# Design review: a minibinder against a putative bacterial phosphoethanolamine N-methyltransferase

The starting design was a 63-residue minibinder with three helices and a long loop between the second and third, modelled against a putative bacterial phosphoethanolamine N-methyltransferase.

Target sequence: MSYSSIPTRGRTLDYAAGVYDILEPWVMFGFQEKINRQVIDHLEIEPDHRILDVGCGTGVVTRMISEKLSPEKGGVAIGIDAAGKMIQGAVEKRQGPACTFRTAAAEALPFENDSFDSVVSTLFFHHIQMDLKIRAFAEAFRVLKPGGRLVISDMHVPETFLGALIAHASRWLLFQPQIGENIRGVLPDLIQEAGFTYPRLVKTYLGYITLFVSKKPVGLTS

Starting binder: SLREAMERVWAEFLEEFFRRAGGDPAILFFPPMPGPNEENKRLFEELDRRMEALLEEAERRAQ

Here is the predicted structure of the unmutated complex.
Amino acid sequence: MSYSSIPTRGRTLDYAAGVYDILEPWVMFGFQEKINRQVIDHLEIEPDHRILDVGCGTGVVTRMISEKLSPEKGGVAIGIDAAGKMIQGAVEKRQGPACTFRTAAAEALPFENDSFDSVVSTLFFHHIQMDLKIRAFAEAFRVLKPGGRLVISDMHVPETFLGALIAHASRWLLFQPQIGENIRGVLPDLIQEAGFTYPRLVKTYLGYITLFVSKKPVGLTS
Amino acid sequence: SLREAMERVWAEFLEEFFRRAGGDPAILFFPPMPGPNEENKRLFEELDRRMEALLEEAERRAQ
Repeated sequence: MSYSSIPTRGRTLDYAAGVYDILEPWVMFGFQEKINRQVIDHLEIEPDHRILDVGCGTGVVTRMISEKLSPEKGGVAIGIDAAGKMIQGAVEKRQGPACTFRTAAAEALPFENDSFDSVVSTLFFHHIQMDLKIRAFAEAFRVLKPGGRLVISDMHVPETFLGALIAHASRWLLFQPQIGENIRGVLPDLIQEAGFTYPRLVKTYLGYITLFVSKKPVGLTS
Repeated sequence: SLREAMERVWAEFLEEFFRRAGGDPAILFFPPMPGPNEENKRLFEELDRRMEALLEEAERRAQ
């Protein structure tokens, strides 16, 4: 008697897995570097800027930002992540005169109002639920100076079949249901509701990761 | 289990998706296409509906 039910399900999964193996290591590495450079470009960094990297992980983007800063002019990139082990790795690998790291929650930033020229976040918001997304944007708004920039790179409405497949696989097979919020397109509205200008959607990478650029208005009125 | 049920729903989704594509995974890579067409959109919506139902049932059982 045939065992086709097991091989059929296994063949389907193996087929999808084979696609991931070929695509993910090669494509993600190249696109991640491209995305990071575009994020850096859109920050329009000046040597005296104070820039906050929310959800910095092990500090790759934070370090890239710091390379455009001058500590002598007061320039500093500060990376924050709630995971102490991520921050430990960031300090060990990437800390420097203009590149510092702290363990902190995005929804309760340990910084004063109006203290940063820019806030950046890459591939962070899809990890947190709606209520935390809202609070994190409120905190990003609070710590940004009027006229300051917000630059976000994160999952958004998929623009390709492959992008949709990757996003849904991440959502369901990796038990990340809050990704559903991102792929339904909530980020632009959440950014605006926090008080930022409606974000410009600059470009989408891999068909599902979108670069958003926004500003804290000058002379904001309620 | 919840994981086994979700993996089954995912497997069924992939089978239907590739069946409609004629078994050619190359359409996933080249050329990059504008977002999913209407038919594929319905497949993703059905996937989401089934997965959400499983999560809701699991939450009910945990209460």

The binder's first and third helices lay against a largely hydrophobic stretch of the target. On helix 1, W10 sat among target L165, H168, A169 and L173, while R3 and M6 reached target F175. On helix 3, F44 met target A164, L165 and H168, and L47, M51 and L55 gathered around target W172. Binder D48 and E52 formed salt bridges with target R171, and D48 also hydrogen-bonded to target H168 and W172. Elsewhere, binder M33 and N40 touched target F161, and binder L14, F18, P25 and F29 rested on a separate target patch made of T12, Y15 and V19.

All structures and outcomes here were computed from structure predictions, and none was measured in an assay. Each design was made from, and compared with, the best one so far, called the reference.

## F30V

F30V, in the binder's loop, was computed to be favorable. The phenylalanine had made no lasting contact with the target, whereas V30 formed a main-chain hydrogen bond with target F161. Nearby, binder L28 gained its own backbone bond to F161 and a contact with target L162, and binder I27 settled against F161. Binder E52 lost its packing on target W172.

Because the new hydrogen bonds involved only backbone atoms, valine probably helped indirectly, its smaller, branched side chain letting this segment lie closer to the target. The design became the reference.

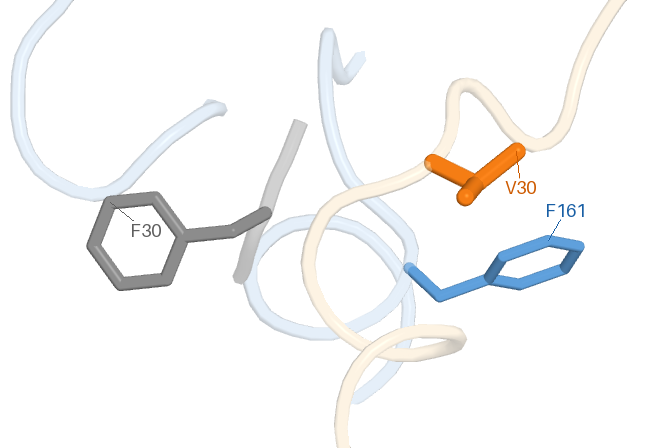
F30V beside target F161, with the old binder laid onto the new pose, the old side chain in gray, the new one in orange and the target in blue. Dashes in these pictures mark polar contacts in a single prediction; the text follows the consensus of the predictions, so the two can differ.

## M6R and E52M

The design carrying M6R in helix 1 and E52M in helix 3 was predicted to bind far worse. Binder M6 had rested on target W172 and F175, while E52 had only grazed target R171 and W172. The variant could not be placed reliably, so its contacts were unknown. A charged arginine may have suited the aromatic patch less than methionine did, and losing an acid near R171 may have added to the cost. Neither change was kept.

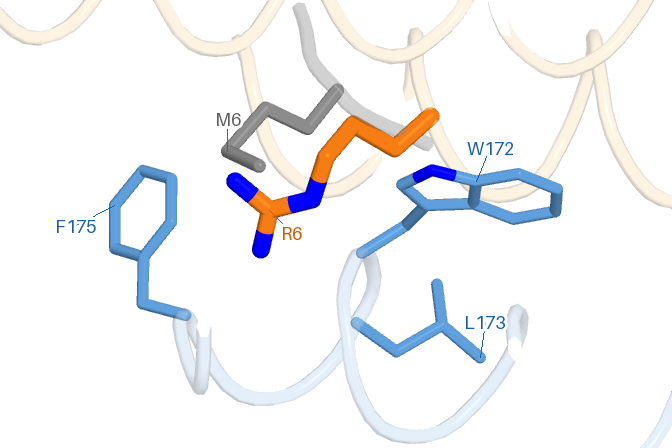
M6R with target W172, L173 and F175.

## V30A and D48E

Predicted affinity was essentially unchanged by V30A in the loop together with D48E in helix 3. Binder A30 kept the backbone bond to target F161, showing that this bond did not require valine, although binder L28 lost its packing on target L162. E48 retained the salt bridge to target R171 and reached target R184 for another, but gave up the hydrogen bond to target W172. Gains and losses may have cancelled, and the reference kept V30 and D48.

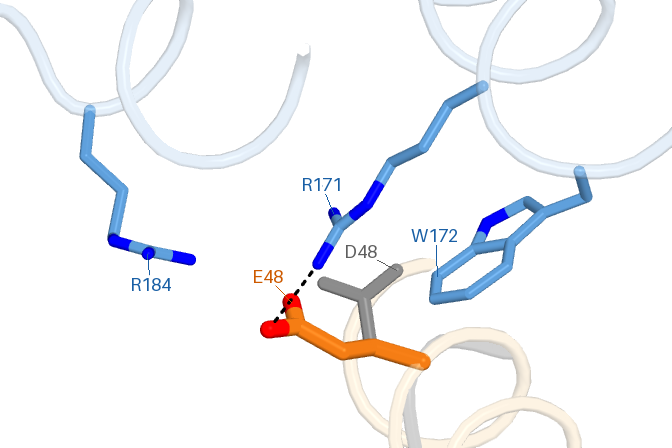
D48E with target R171, W172 and R184, the old binder laid onto the new pose.

## P31Y and N37M

The loop changes P31Y and N37M gave a poorer predicted binder. Binder P31 had brushed target E159, T160 and F161, and N37 had leaned on F161. Neither replacement held a steady contact. The backbone bonds from binder L28 and V30 to F161 also disappeared, as did the packing of binder P32 there. This spread of losses suggested an altered loop shape, for which either change could have been responsible. Both were dropped.

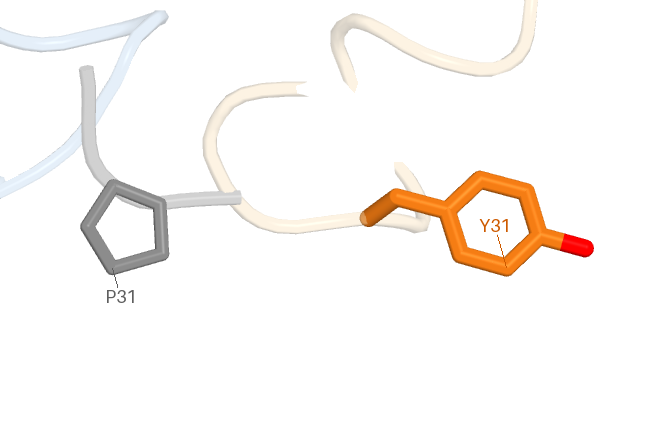
P31Y with the old binder laid onto the new pose and no target residue near enough to draw.

## I27V

I27V, in helix 2, was computed to be about neutral. Both isoleucine and valine lay against target F161, so isoleucine's extra carbon apparently contributed little. The reference retained I27.

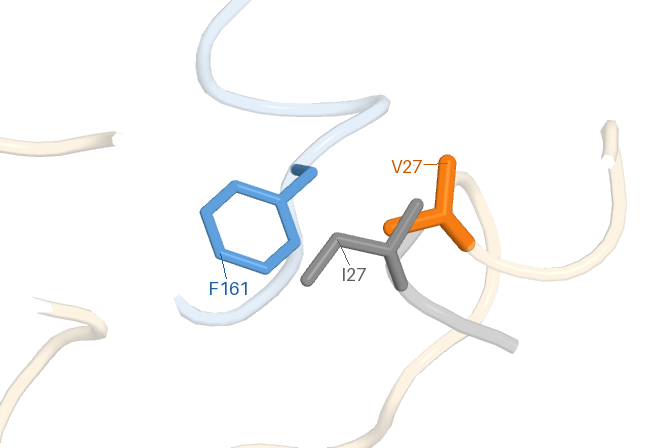
I27V next to target F161.

## F29S and L55A

Predicted affinity was lower with F29S in helix 2 and L55A in helix 3. In the reference, binder F29 made only glancing contact with target T160, and L55 lay on target W172. No dependable pose emerged for the variant. Both changes removed hydrophobic bulk, which might have supported the binder's own fold as well as the interface, but their effects could not be separated. The reference stood.

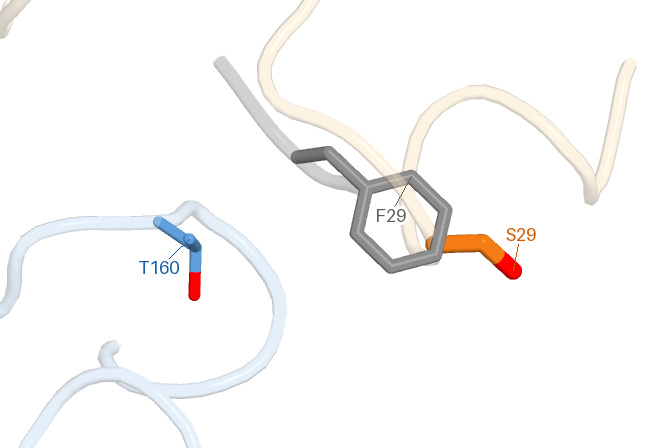
F29S near target T160, with the variant laid onto the earlier design's pose.

## F17D and E52Q

Combining F17D in helix 1 with E52Q in helix 3 was computed to be strongly unfavorable. Binder F17 had covered target F161 and L165, while E52 sat at the fringe of target R171 and W172. The variant's placement was too uncertain to read contacts from. A carboxylate facing nonpolar side chains was a plausible cause, since it would shed water without gaining a partner, though the loss of charge at position 52 could also have mattered. The pair was set aside.

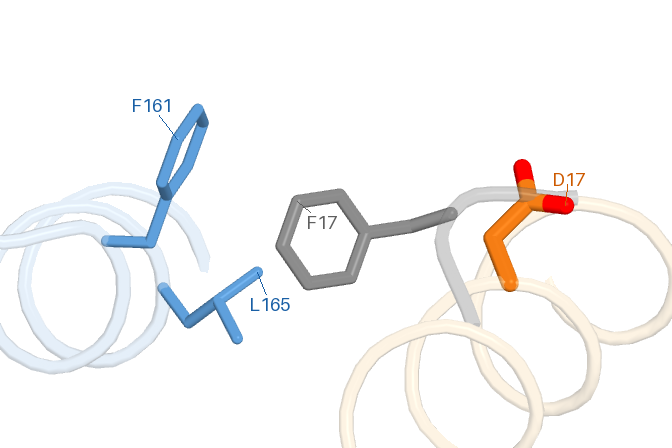
F17D with target F161 and L165, the variant laid onto the earlier design's pose.

## P32Y and L55Q

With P32Y in the loop and L55Q in helix 3, the design was predicted to bind better. Binder Y32 kept proline's contacts with target P158, E159, T160, F161 and A164, and added a backbone hydrogen bond to E159. Unlike proline, tyrosine has a backbone NH and a less restricted main chain, either of which may have allowed that bond.

Binder Q55 only skimmed target W172 and P177, where leucine had packed against W172. Binder M6 also left W172, but E52 regained its packing there, and D48 recovered its hydrogen bond to target H168. The new loop bond was an appealing explanation, although neither change was tested alone. Both passed into the new reference.

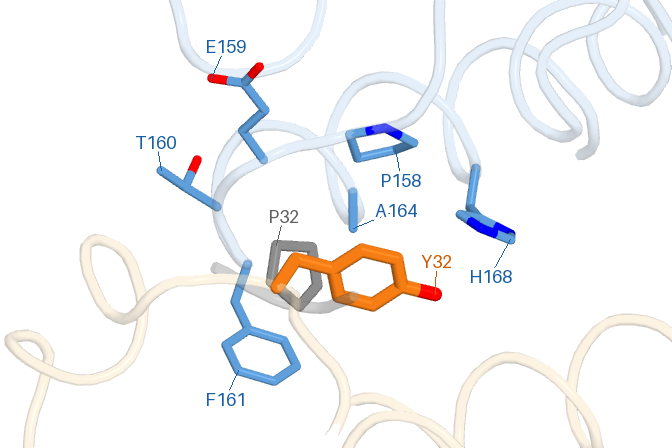
P32Y with target P158, E159, T160, F161, A164 and H168, the old binder laid onto the new pose.

## D48E

On its own, D48E lowered predicted affinity. Binder D48 had combined hydrogen bonds to target H168 and W172 with a salt bridge to target R171. The longer glutamate bridged target R171 and R184 but lost those hydrogen bonds and the packing on W172. A new contact between binder F18 and target Y15 did not make up the difference.

Aspartate's shorter reach seemed to fit this site better. The earlier, neutral result with V30A came against a reference lacking the H168 bond, where there may have been less to lose. D48 stayed.

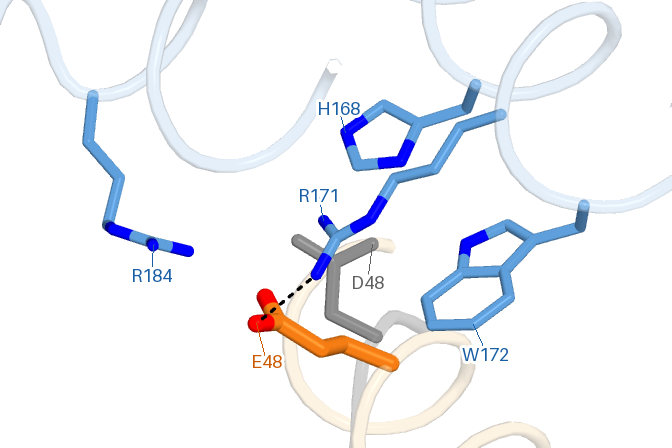
D48E among target H168, R171, W172 and R184.

## F13E

F13E, in helix 1, made a far poorer predicted binder. Binder F13 had pressed against target L165, and the glutamate variant found no convincing pose. Here the loss could be assigned to a single change. Replacing the ring with a charge probably spoiled a hydrophobic contact, and may also have disturbed packing within the binder. F13 was retained.

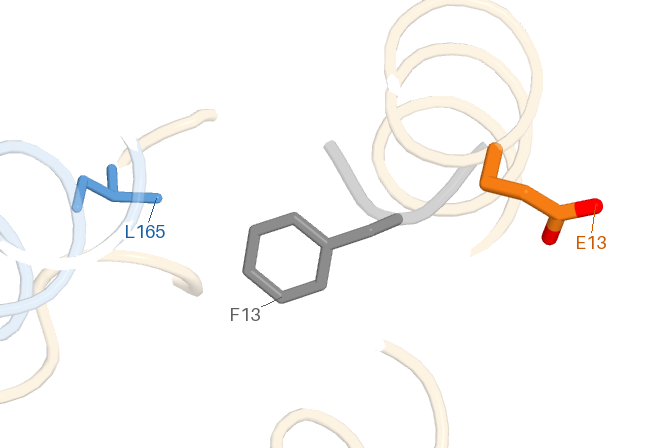
F13E beside target L165, with the variant laid onto the earlier design's pose.

## N40A and D48E

The helix 3 pair N40A and D48E was computed to be unfavorable. Binder A40 still touched target F161, as asparagine had. E48 kept only the salt bridge to target R171, without aspartate's hydrogen bonds to target H168 and W172, and binder L47 came off W172. The result resembled that of D48E alone and so said little about N40A. Neither was carried forward.

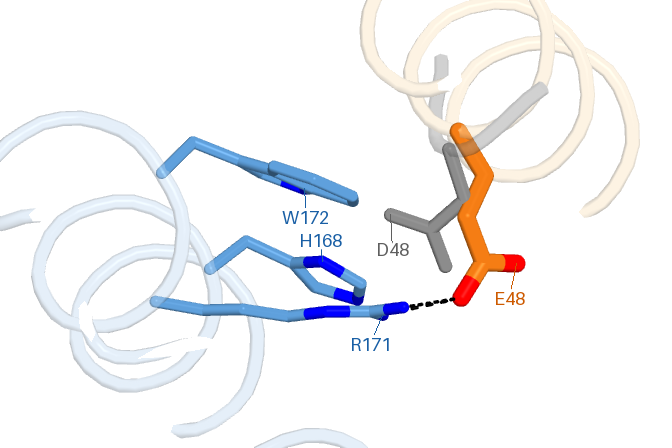
D48E with target H168, R171 and W172.

## W10F and P25L

Predicted affinity was much lower after W10F in helix 1 and P25L in helix 2. Binder F10 touched the same target residues as tryptophan had: L165, H168, A169 and L173. Position 25 had no stable target contact before or after. Binder F29 gained a contact with target L162, while D48 stopped packing against target W172.

These small shifts did not explain so large a drop. The smaller ring may have filled its site less fully, or the proline may have helped shape helix 2. The reference kept both original residues.

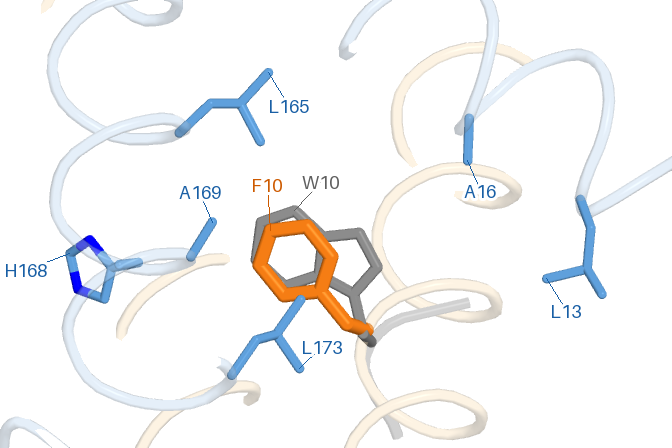
W10F among target L13, A16, L165, H168, A169 and L173.

## L28M

The design with L28M, in helix 2, was predicted to bind worse. Methionine preserved the backbone bonds to target F161 and L162 and the packing on L162, and also reached target L165. The contacts therefore offered no clear reason for the loss, though a more flexible side chain may have cost more to hold in place. L28 remained.

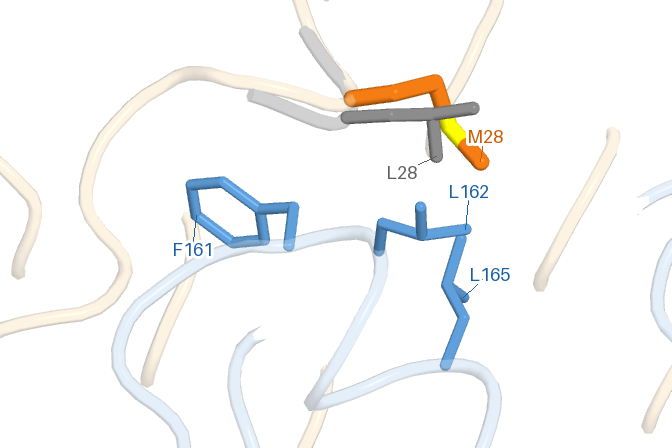
L28M with target F161, L162 and L165.

## L28M and Y32T

Pairing L28M with the loop change Y32T produced a much poorer predicted binder. Binder T32 made only faint contact with target T160, losing tyrosine's broad packing and its backbone bond to target E159. M28 lay against target F161 and L165 but no longer made backbone bonds. Binder L2, V30 and L47 also lost their packing on target F175, F161 and W172, respectively.

L28M alone had cost less and kept its backbone bonds, so the further damage pointed to Y32T. Tyrosine probably helped seat the whole segment. Both changes were discarded.

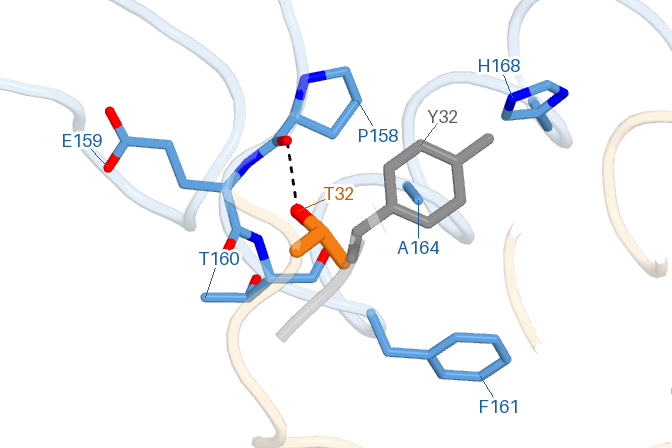
Y32T with target P158, E159, T160, F161, A164 and H168.

## L28I and M51Q

L28I in helix 2 with M51Q in helix 3 was computed to be highly unfavorable. Binder L28 had bonded to the backbone of target F161 and L162, and M51 had lain against target W172. The variant had no trustworthy pose to compare. Isoleucine's branching near the backbone could have strained the first site, or glutamine's polar amide could have weakened the second. The reference was left as it was.

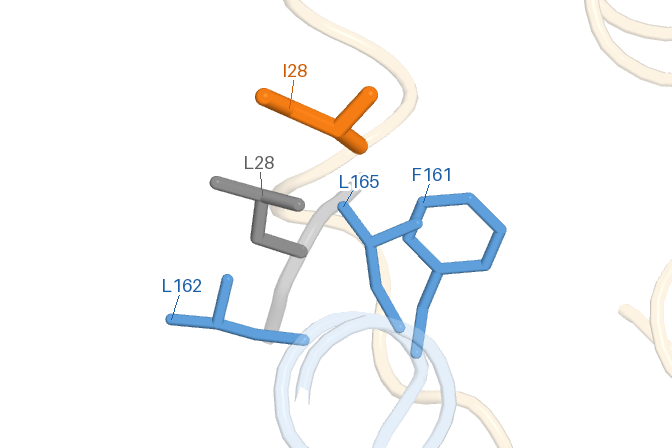
L28I with target F161, L162 and L165, the variant laid onto the earlier design's pose.

## F17L

Predicted affinity fell with F17L, in helix 1. Binder F17 had touched target F161 in this reference, whereas leucine made no persistent contact, and binder L2 lost its contact with target F175. Hydrophobicity alone appeared insufficient here, and the ring's reach or flat face probably mattered, a reading also consistent with the earlier F17D design. F17 was kept.

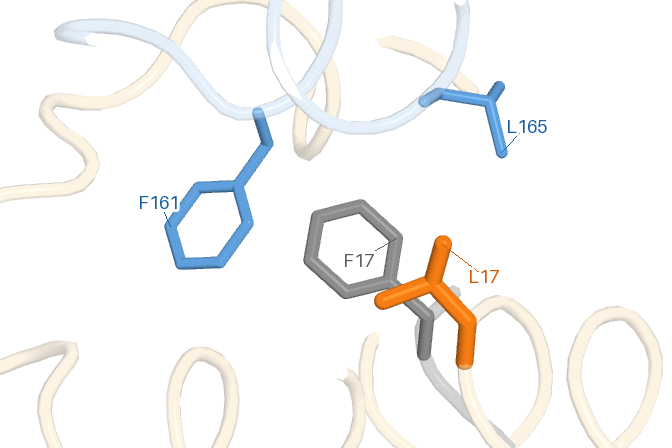
F17L near target F161 and L165.

## R20K and K41L

R20K in helix 1 and K41L in helix 3 together yielded a better predicted binder. Binder position 20 had no steady target contact with either side chain, and position 41 only brushed target F161 before and after. Elsewhere, binder D48 lost its packing on target W172. The contacts did not account for the gain, which might have come from an effect of either change on the binder's own structure. Both were carried forward.

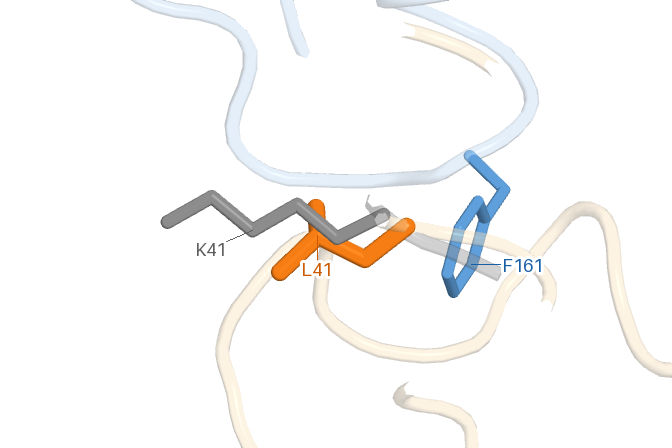
K41L near target F161, with the old binder laid onto the new pose.

## The final design: R20K, F30V, P32Y, K41L and L55Q

That last design was the best overall. It was predicted to bind far better than the start, and its interface was modelled with confidence.

Final binder: SLREAMERVWAEFLEEFFRKAGGDPAILFVPYMPGPNEENLRLFEELDRRMEALQEEAERRAQ

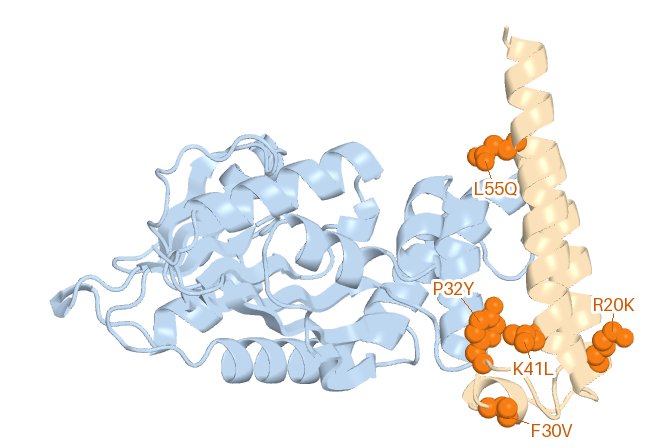
The whole final complex, with the target in pale blue, the binder in pale orange and the side chains that differ from the start as orange spheres.

## What this target wants from a binder

The predictions favored hydrophobic cover for the target surface from F161 to F175. Binder W10, F13, F17 and F44 supplied aromatic rings around target L165 and its neighbors, L47 and M51 covered target W172, and L2, R3 and M6 met target F175. Single changes supported phenylalanine at 13 and 17, while the case for M6, W10 and M51 rested on paired changes.

They also favored backbone pairing with target E159, F161 and L162, made by binder positions 32, 30 and 28. The preferred side chains were leucine at 28, a small one such as valine at 30, and tyrosine at 32, with isoleucine or valine equally acceptable at 27. At 48, aspartate served as the polar anchor, engaging target H168, R171 and W172 together, with binder E52 also pairing with R171.

The predictions argued against putting charges on the hydrophobic face of helix 1, shrinking its aromatic residues, lengthening D48, or altering the loop in ways that broke its backbone pairing. An added contact or salt bridge did not by itself mean higher predicted affinity.